The target is EspR, a nucleoid-associated protein from bacteria. The site is a largely helical surface, with hydrophobic side chains flanked by charged ones.

Target sequence: MSKTFAARLNRLFDTVYPPGRGPHTSAEVIGALKAEGVTMSAPYLSQLRSGNRTNPSATTMTALANFFRIKPAYFTDDEYYEKLDKELTWLASMRDEGVRRIAARTVGLSQESQQDLAQKVDELRRRENLDG

Starting minibinder: NDDDDEEEEEEKLEKLKEEVAELIKTPEGQEELLPILKKALGLEEDGEFPNPNIGEYFMEMVQSDPKFKSDFIEIAAKAMLQ

Structure prediction before any mutation:
Amino acid sequence: MSKTFAARLNRLFDTVYPPGRGPHTSAEVIGALKAEGVTMSAPYLSQLRSGNRTNPSATTMTALANFFRIKPAYFTDDEYYEKLDKELTWLASMRDEGVRRIAARTVGLSQESQQDLAQKVDELRRRENLDG
Amino acid sequence: NDDDDEEEEEEKLEKLKEEVAELIKTPEGQEELLPILKKALGLEEDGEFPNPNIGEYFMEMVQSDPKFKSDFIEIAAKAMLQ
């Protein structure tokens, strides 16, 4: 099932933001767009993020994409979305020091050992209800 | 002895860490490192981000956080050693 515009937009808020701080706020996005000559009201952006508005204009999609420095195709092309979403997952994962330390200890293991580790990770994720 | 092989491999790793640390300093070096890291983490892509701006976000994190930078250097150097 394709992800909705709201889901794709919220994914960007959750994963794409500068180092040393947390995610962008809607107010920051609105302010930045206004500085570039694009007016967007807080209620309208709220409706886009909640899914109450599902068909934003091309101008709206382009403005939001430019803010996050990604291509508008992320919103409209499912194949491009899926490729970029893997990159976003990777970016988010690398923010976690524990994940980076596991990666550092995994590089150089035999392919068989890495496959065994992957199975154990999958089991832990199922145990914690993270793949559902 | 097997001890000599371990010392030689550790020297090679430390030299690679120094090379990665130097490569991080320029955009050209960063572009060279990102595919290596992506492949080492099992992404099976052609070694290029489909959106180069995600790579830029990642490298901004590497450069802004010393612990992130140290972790990145270790991961990349180990990947190059393979």

The structures and binding effects described here, however believable, come from computation and not from experiment. Each round alters the working design, the best so far. Changed residues belong to the binder, and the partners they touch belong to the target.

Q: Loop residue Phe49 touches Glu87 and Trp90, Ile54 in helix 3 meets Leu84, Glu87 and Leu88, and Lys67 in helix 4 pairs with Glu97. Good or bad for binding: p.Phe49Tyr, p.Ile54Lys and p.Lys67Asn?

A: Very bad, by prediction, and the starting design stays. No reliable pose emerges. Burying lysine among leucines is a plausible cause, though the changes are not separated.

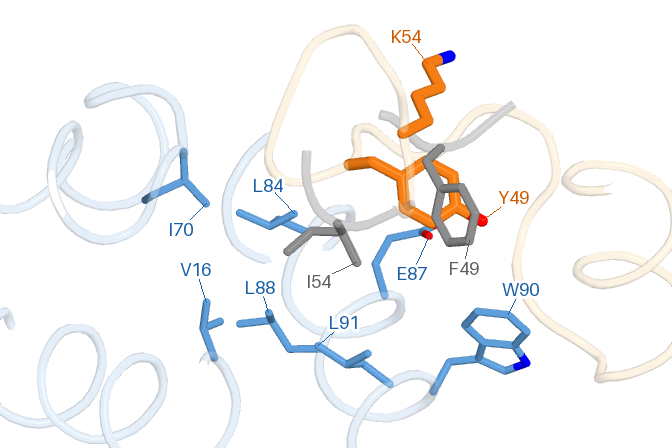
The p.Ile54Lys and p.Phe49Tyr variant laid onto the earlier pose near target Leu84, Leu88 and Trp90, with old side chains gray, new ones orange and target residues blue. The close-ups each come from a single predicted structure, whose polar contacts are dashed; the discussion ignores those that don't recur across predictions.

Q: Ala40 in helix 2 grazes Val107, Phe49 touches Glu87 and Trp90, and loop residue Asn51 meets Ile70 and Leu84. True or false: p.Ala40Arg, p.Phe49Asn and p.Asn51Gln would boost affinity.

A: False; predicted affinity goes down, and the changes are dropped. The pose is again uncertain, so the cost of losing a hydrophobic neighbour for Trp90 is only a guess.

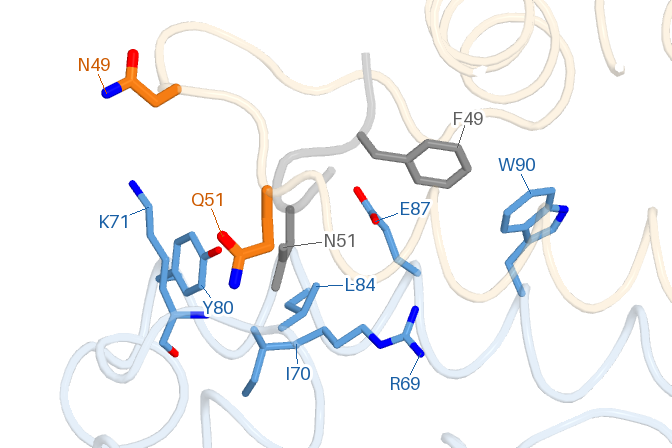
Changes p.Asn51Gln and p.Phe49Asn near target Ile70, Leu84 and Trp90.

Q: Loop residue Pro50 rests on Lys83 and Glu87, and the binder's Phe68, in helix 4, on Met94 and Arg100. Should p.Pro50Ile with p.Phe68Met be considered a gain-of-binding variant?

A: Yes, it gains predicted binding and becomes the working design. Ile50 adds Tyr80 and Leu84 and makes a backbone hydrogen bond to Glu87, while Met68 keeps only Arg100. Unlike proline, isoleucine has a backbone NH to donate, which may help.

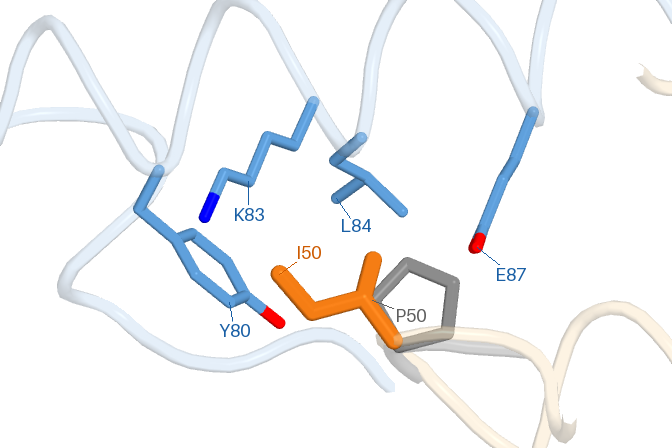
Change p.Pro50Ile beside target Tyr80, Lys83, Leu84 and Glu87.

Q: In helix 3, Glu56 forms a salt bridge with Arg69, and Met61 touches Pro19 and Arg95. Are p.Glu56Asp and p.Met61Leu likely to harm binding?

A: No, they are predicted neutral and are not kept. The shorter Asp56 loses the bridge, while Leu61 trades Pro19 for Met94. Either the bridge matters little or the new packing offsets it.

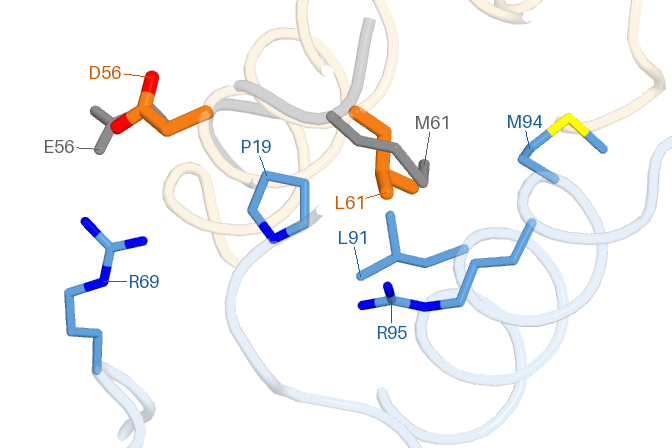
Changes p.Met61Leu and p.Glu56Asp near target Pro19, Arg69 and Met94.

Q: Leu37 in helix 2 grazes Trp90. Asn51 touches Ile70, Leu84 and Glu87, and both it and Asn53 in helix 3 hydrogen-bond to Arg69's backbone. Good or bad: p.Leu37His, p.Asn51Asp and p.Asn53Ser?

A: Good for predicted binding, and all three are carried forward. Asp51 hydrogen-bonds to Tyr80 and Lys71's backbone, Ser53 preserves the Arg69 bond, and His37 brushes Trp90 and Met94. Aspartate is a good acceptor and may anchor the loop, although credit is shared.

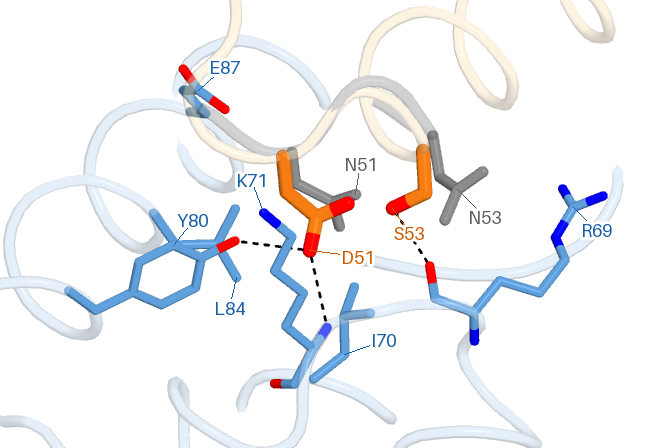
Changes p.Asn51Asp and p.Asn53Ser near target Arg69, Lys71 and Tyr80.

Q: Asp51 bonds to Lys71 and Tyr80. In helix 3, Tyr57 touches Val16 and Leu91 and bonds to Arg69 and the backbone of target Phe68, while Ser64 meets Pro19. True or false: p.Asp51Tyr, p.Tyr57Val and p.Ser64Val would boost affinity.

A: False; computed affinity falls, and the working design stands. Tyr51 packs against Lys71 and Tyr80 without bonding to them, Val57 retains only Leu91, and Val64 still meets Pro19. The lost hydrogen bonds are likely responsible.

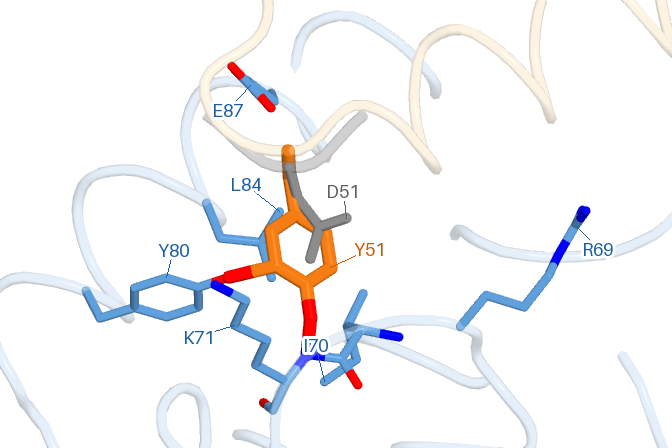
Change p.Asp51Tyr near target Lys71, Tyr80 and Leu84.

Q: Phe58 in helix 3 lies against Trp90, Leu91 and Met94. Lys78 in helix 4 touches Val107 and bonds to Ala104's backbone. Is p.Phe58Thr with p.Lys78Phe a gain-of-binding variant?

A: No, it loses predicted binding and is discarded. Thr58 reaches only Trp90, and Phe78 only Val107. Threonine is probably too small and polar to replace a ring on this hydrophobic patch.

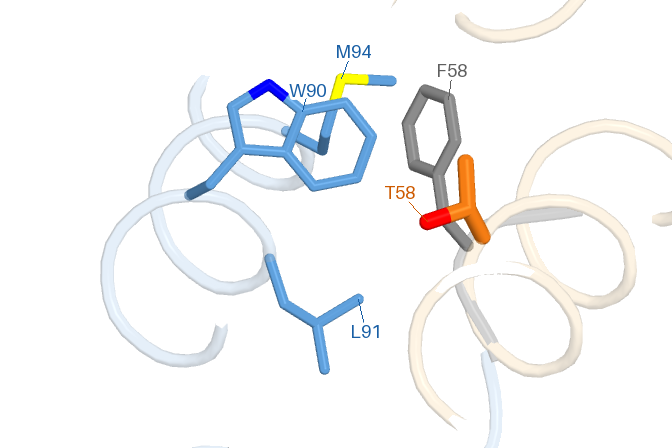
Change p.Phe58Thr against target Trp90, Leu91 and Met94.

Q: Leu41 in helix 2 touches Met94 and Ala103, and Ile54 meets Leu84, Glu87, Trp90 and Leu91. Are p.Leu41His and p.Ile54Val likely to be harmful?

A: No, likely neutral in the model, so neither is adopted. His41 keeps both partners, and Val54 gives up only Leu84. Position 54 seems to tolerate a smaller side chain that remains hydrophobic.

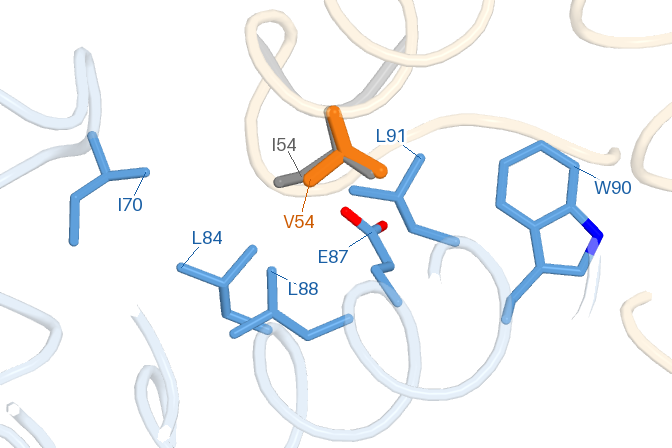
Change p.Ile54Val near target Leu84, Trp90 and Leu91.

Q: Loop residue Glu44 grazes Lys86, Ile50 touches Tyr80, Lys83 and Glu87, and Met68 meets Arg100. Good or bad: p.Glu44Asp, p.Ile50Tyr and p.Met68Ala?

A: Neither, by prediction, and the working design stays. Asp44 has no lasting partner, and Ala68 still meets Arg100. Tyr50 keeps Tyr80, Lys83 and the backbone bond to Glu87, which may matter more than side-chain shape.

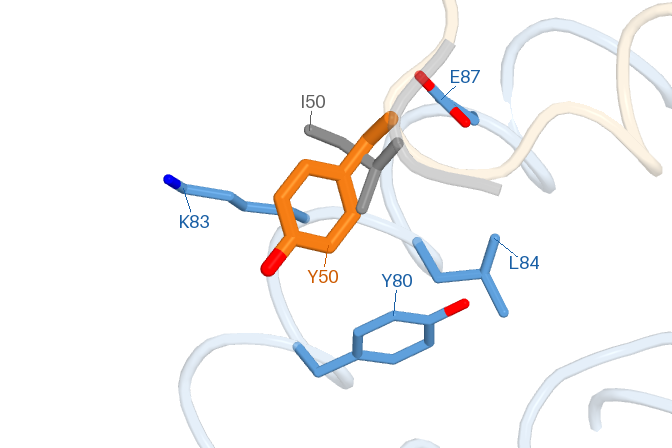
Change p.Ile50Tyr beside target Tyr80, Lys83 and Glu87.

Q: Ser64 touches Pro19, and Lys78 contacts Ala104 and Val107. True or false: p.Ser64Ala and p.Lys78Pro would boost affinity.

A: False; predicted affinity stays level, and neither is kept. Ala64 holds Pro19, and Pro78 holds Val107 without the Ala104 bond. That bond looks dispensable, which points toward position 58 for the earlier loss.

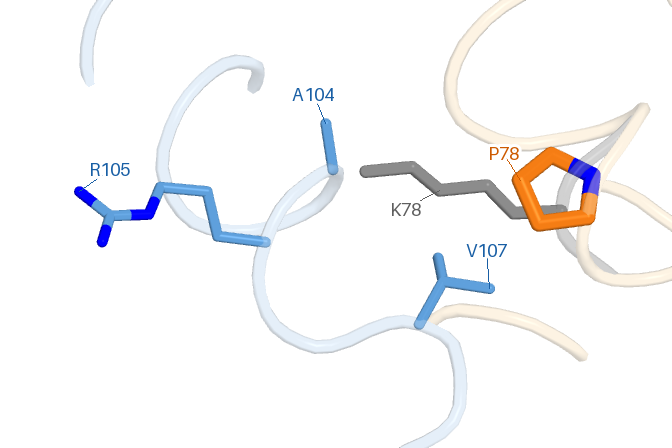
Change p.Lys78Pro near target Ala104 and Val107.

Q: Phe49 touches Glu87 and Trp90, Lys67 pairs with Glu97, and Met68 meets Arg100. Do p.Phe49Tyr, p.Lys67Asp and p.Met68Lys make a gain-of-binding variant?

A: No, modelled binding is neutral, and they are set aside. Tyr49 exchanges Trp90 for Lys83, Asp67 loses the salt bridge, and Lys68 sits by the like-charged Arg100. This tolerance strengthens the suspicion against Lys54 in the first round.

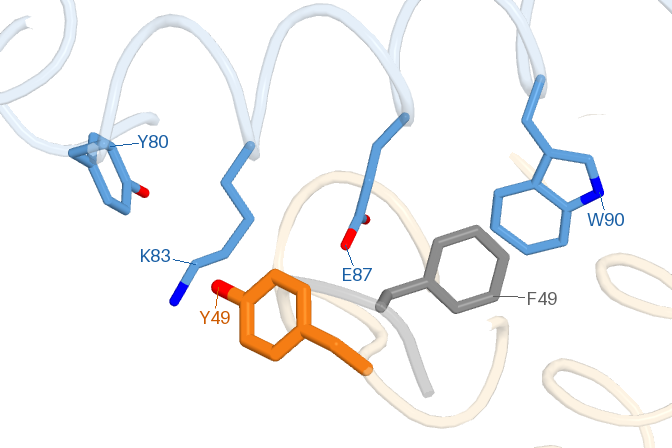
Change p.Phe49Tyr near target Lys83, Glu87 and Trp90.

Q: Loop residue Leu43 touches Trp90, Asp51 bonds to Lys71 and Tyr80, and Glu74 in helix 4 pairs with Arg101 and meets Ala104. Are p.Leu43Ile, p.Asp51Gln and p.Glu74Arg likely to be harmful?

A: No, the prediction is neutral, and the working design stands. Ile43 loses steady contact, and Arg74 merely brushes Ala104. Gln51 keeps both bonds and adds one to Arg69's backbone, suggesting that hydrogen bonding matters more here than charge.

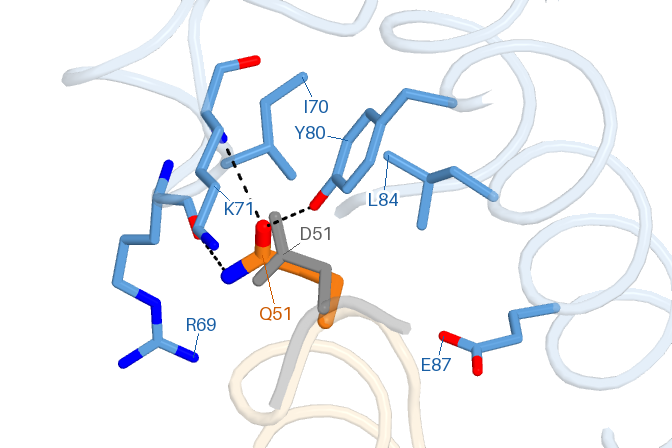
Change p.Asp51Gln near target Arg69, Lys71 and Tyr80.

Q: Phe49 touches Glu87 and Trp90, while Tyr57 contacts Val16, Arg69, Leu91 and target Phe68. Good or bad: p.Phe49Leu with p.Tyr57Gln?

A: Good, by prediction, and both join the working design. Leu49 stays on Trp90. Gln57 lies against Arg69 and keeps the bond to target Phe68's backbone, which valine could not make. The binder's Leu34 and His37 now pack and hydrogen-bond, respectively, with Trp90, so the gain may partly reflect a better-seated helix 2.

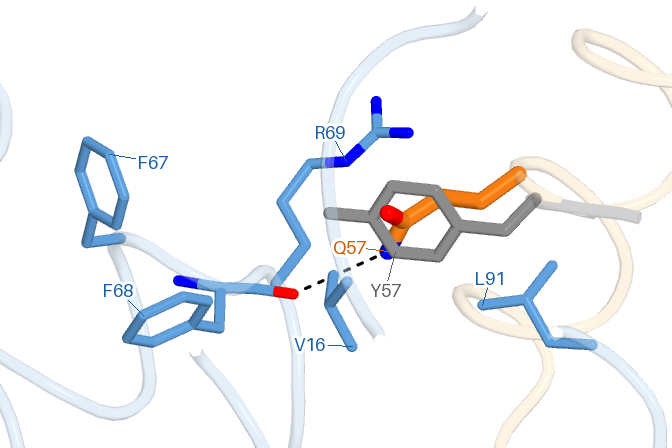
Change p.Tyr57Gln near target Val16, Phe68, Arg69 and Leu91.

Q: Glu60 in helix 3 pairs with Arg69, and Phe72 in helix 4 grazes Met94. True or false: p.Glu60Tyr and p.Phe72Ala would boost affinity.

A: False; expected affinity drops, and neither is kept. Tyr60 rests on Pro19 without the salt bridge, and Ala72 still grazes Met94. The lost charge pair may be the cost, or the missing ring may loosen the binder's own fold.

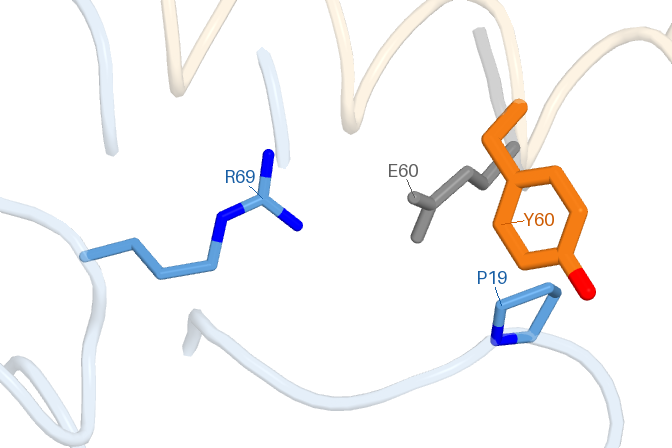
Change p.Glu60Tyr near target Pro19 and Arg69.

Q: Asp51 bonds to Lys71, Tyr80 and Glu87, and Ser53 to Arg69's backbone. Is p.Asp51Tyr with p.Ser53Gln a gain-of-binding variant?

A: No, it loses a great deal of predicted binding and is discarded. Tyr51 packs on Tyr80, Leu84 and Glu87 but retains only the Glu87 bond, and Gln53 touches Arg69 without bonding. Packing apparently cannot replace this polar network.

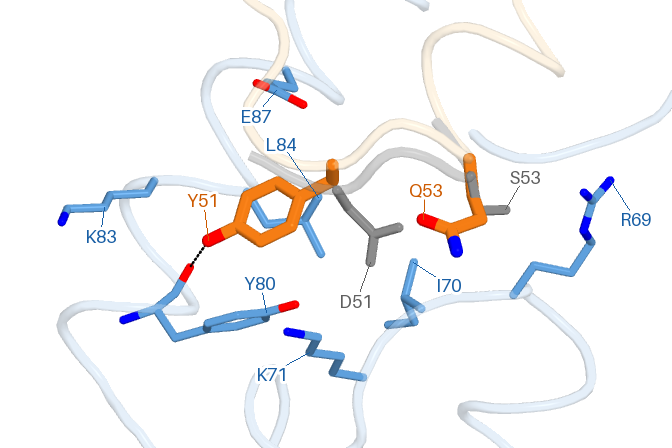
Changes p.Asp51Tyr and p.Ser53Gln near target Arg69, Lys71 and Tyr80.

Q: Leu41 now touches Trp90, Ser93 and Met94, and Phe72 grazes Met94. Are p.Leu41Asn and p.Phe72Glu likely to be harmful?

A: Yes, likely harmful in the model, so both are dropped. Asn41 keeps Trp90 and Met94, and Glu72 meets Arg100, but the binder's Leu34 and His37 lose their hold on Trp90. Helix 2 may be unsettled by the smaller, polar Asn41 or by the removal of Phe72.

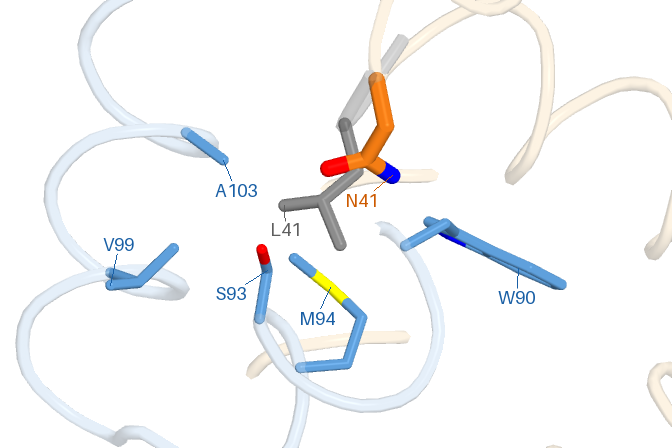
Change p.Leu41Asn near target Trp90, Ser93 and Met94.

Q: Lys38 in helix 2 pairs with Glu87 and touches Trp90, Leu43 meets Gln114, and Gln63 in helix 3 has no steady partner. Good or bad: p.Lys38Leu, p.Leu43Val and p.Gln63Asn?

A: Neither, by prediction, and none is adopted. Leu38 and Val43 both touch Trp90, perhaps offsetting the lost salt bridge, while Asn63 remains unengaged.

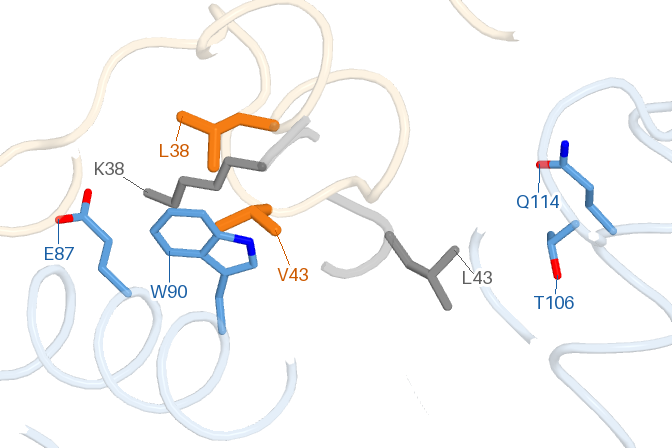
Changes p.Lys38Leu and p.Leu43Val near target Glu87, Trp90 and Gln114.

The best design carries p.Leu37His, p.Phe49Leu, p.Pro50Ile, p.Asn51Asp, p.Asn53Ser, p.Tyr57Gln and p.Phe68Met. It is predicted to bind far better than the start, with a confidently modelled interface.

Final sequence: NDDDDEEEEEEKLEKLKEEVAELIKTPEGQEELLPIHKKALGLEEDGELIDPSIGEQFMEMVQSDPKMKSDFIEIAAKAMLQ

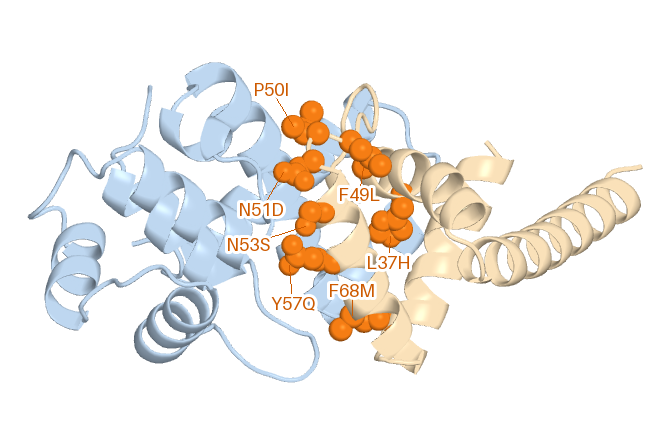
The final complex, with the target pale blue, the binder pale orange and side chains that differ from the start as orange spheres.

For EspR, the predictions favor hydrophobic cover over the target's Leu88, Trp90, Leu91 and Met94, supplied by a large ring at binder position 58, an aliphatic side chain at 54, and leucines at 41 and 49, with His37 bonding to Trp90. Beside this patch they favor precise hydrogen bonds: the backbone of binder residue 50 to Glu87, aspartate or glutamine at 51 to Tyr80 and Lys71, a short polar residue at 53 to Arg69, and glutamine at 57 to target Phe68.

Binder positions 43, 64, 67, 68 and 74 appear forgiving, whereas Glu60 and Phe72 are safer retained. Although no change was tested alone, the predictions argue against lysine at 54, tyrosine at 51, and small polar residues at 41 or 58.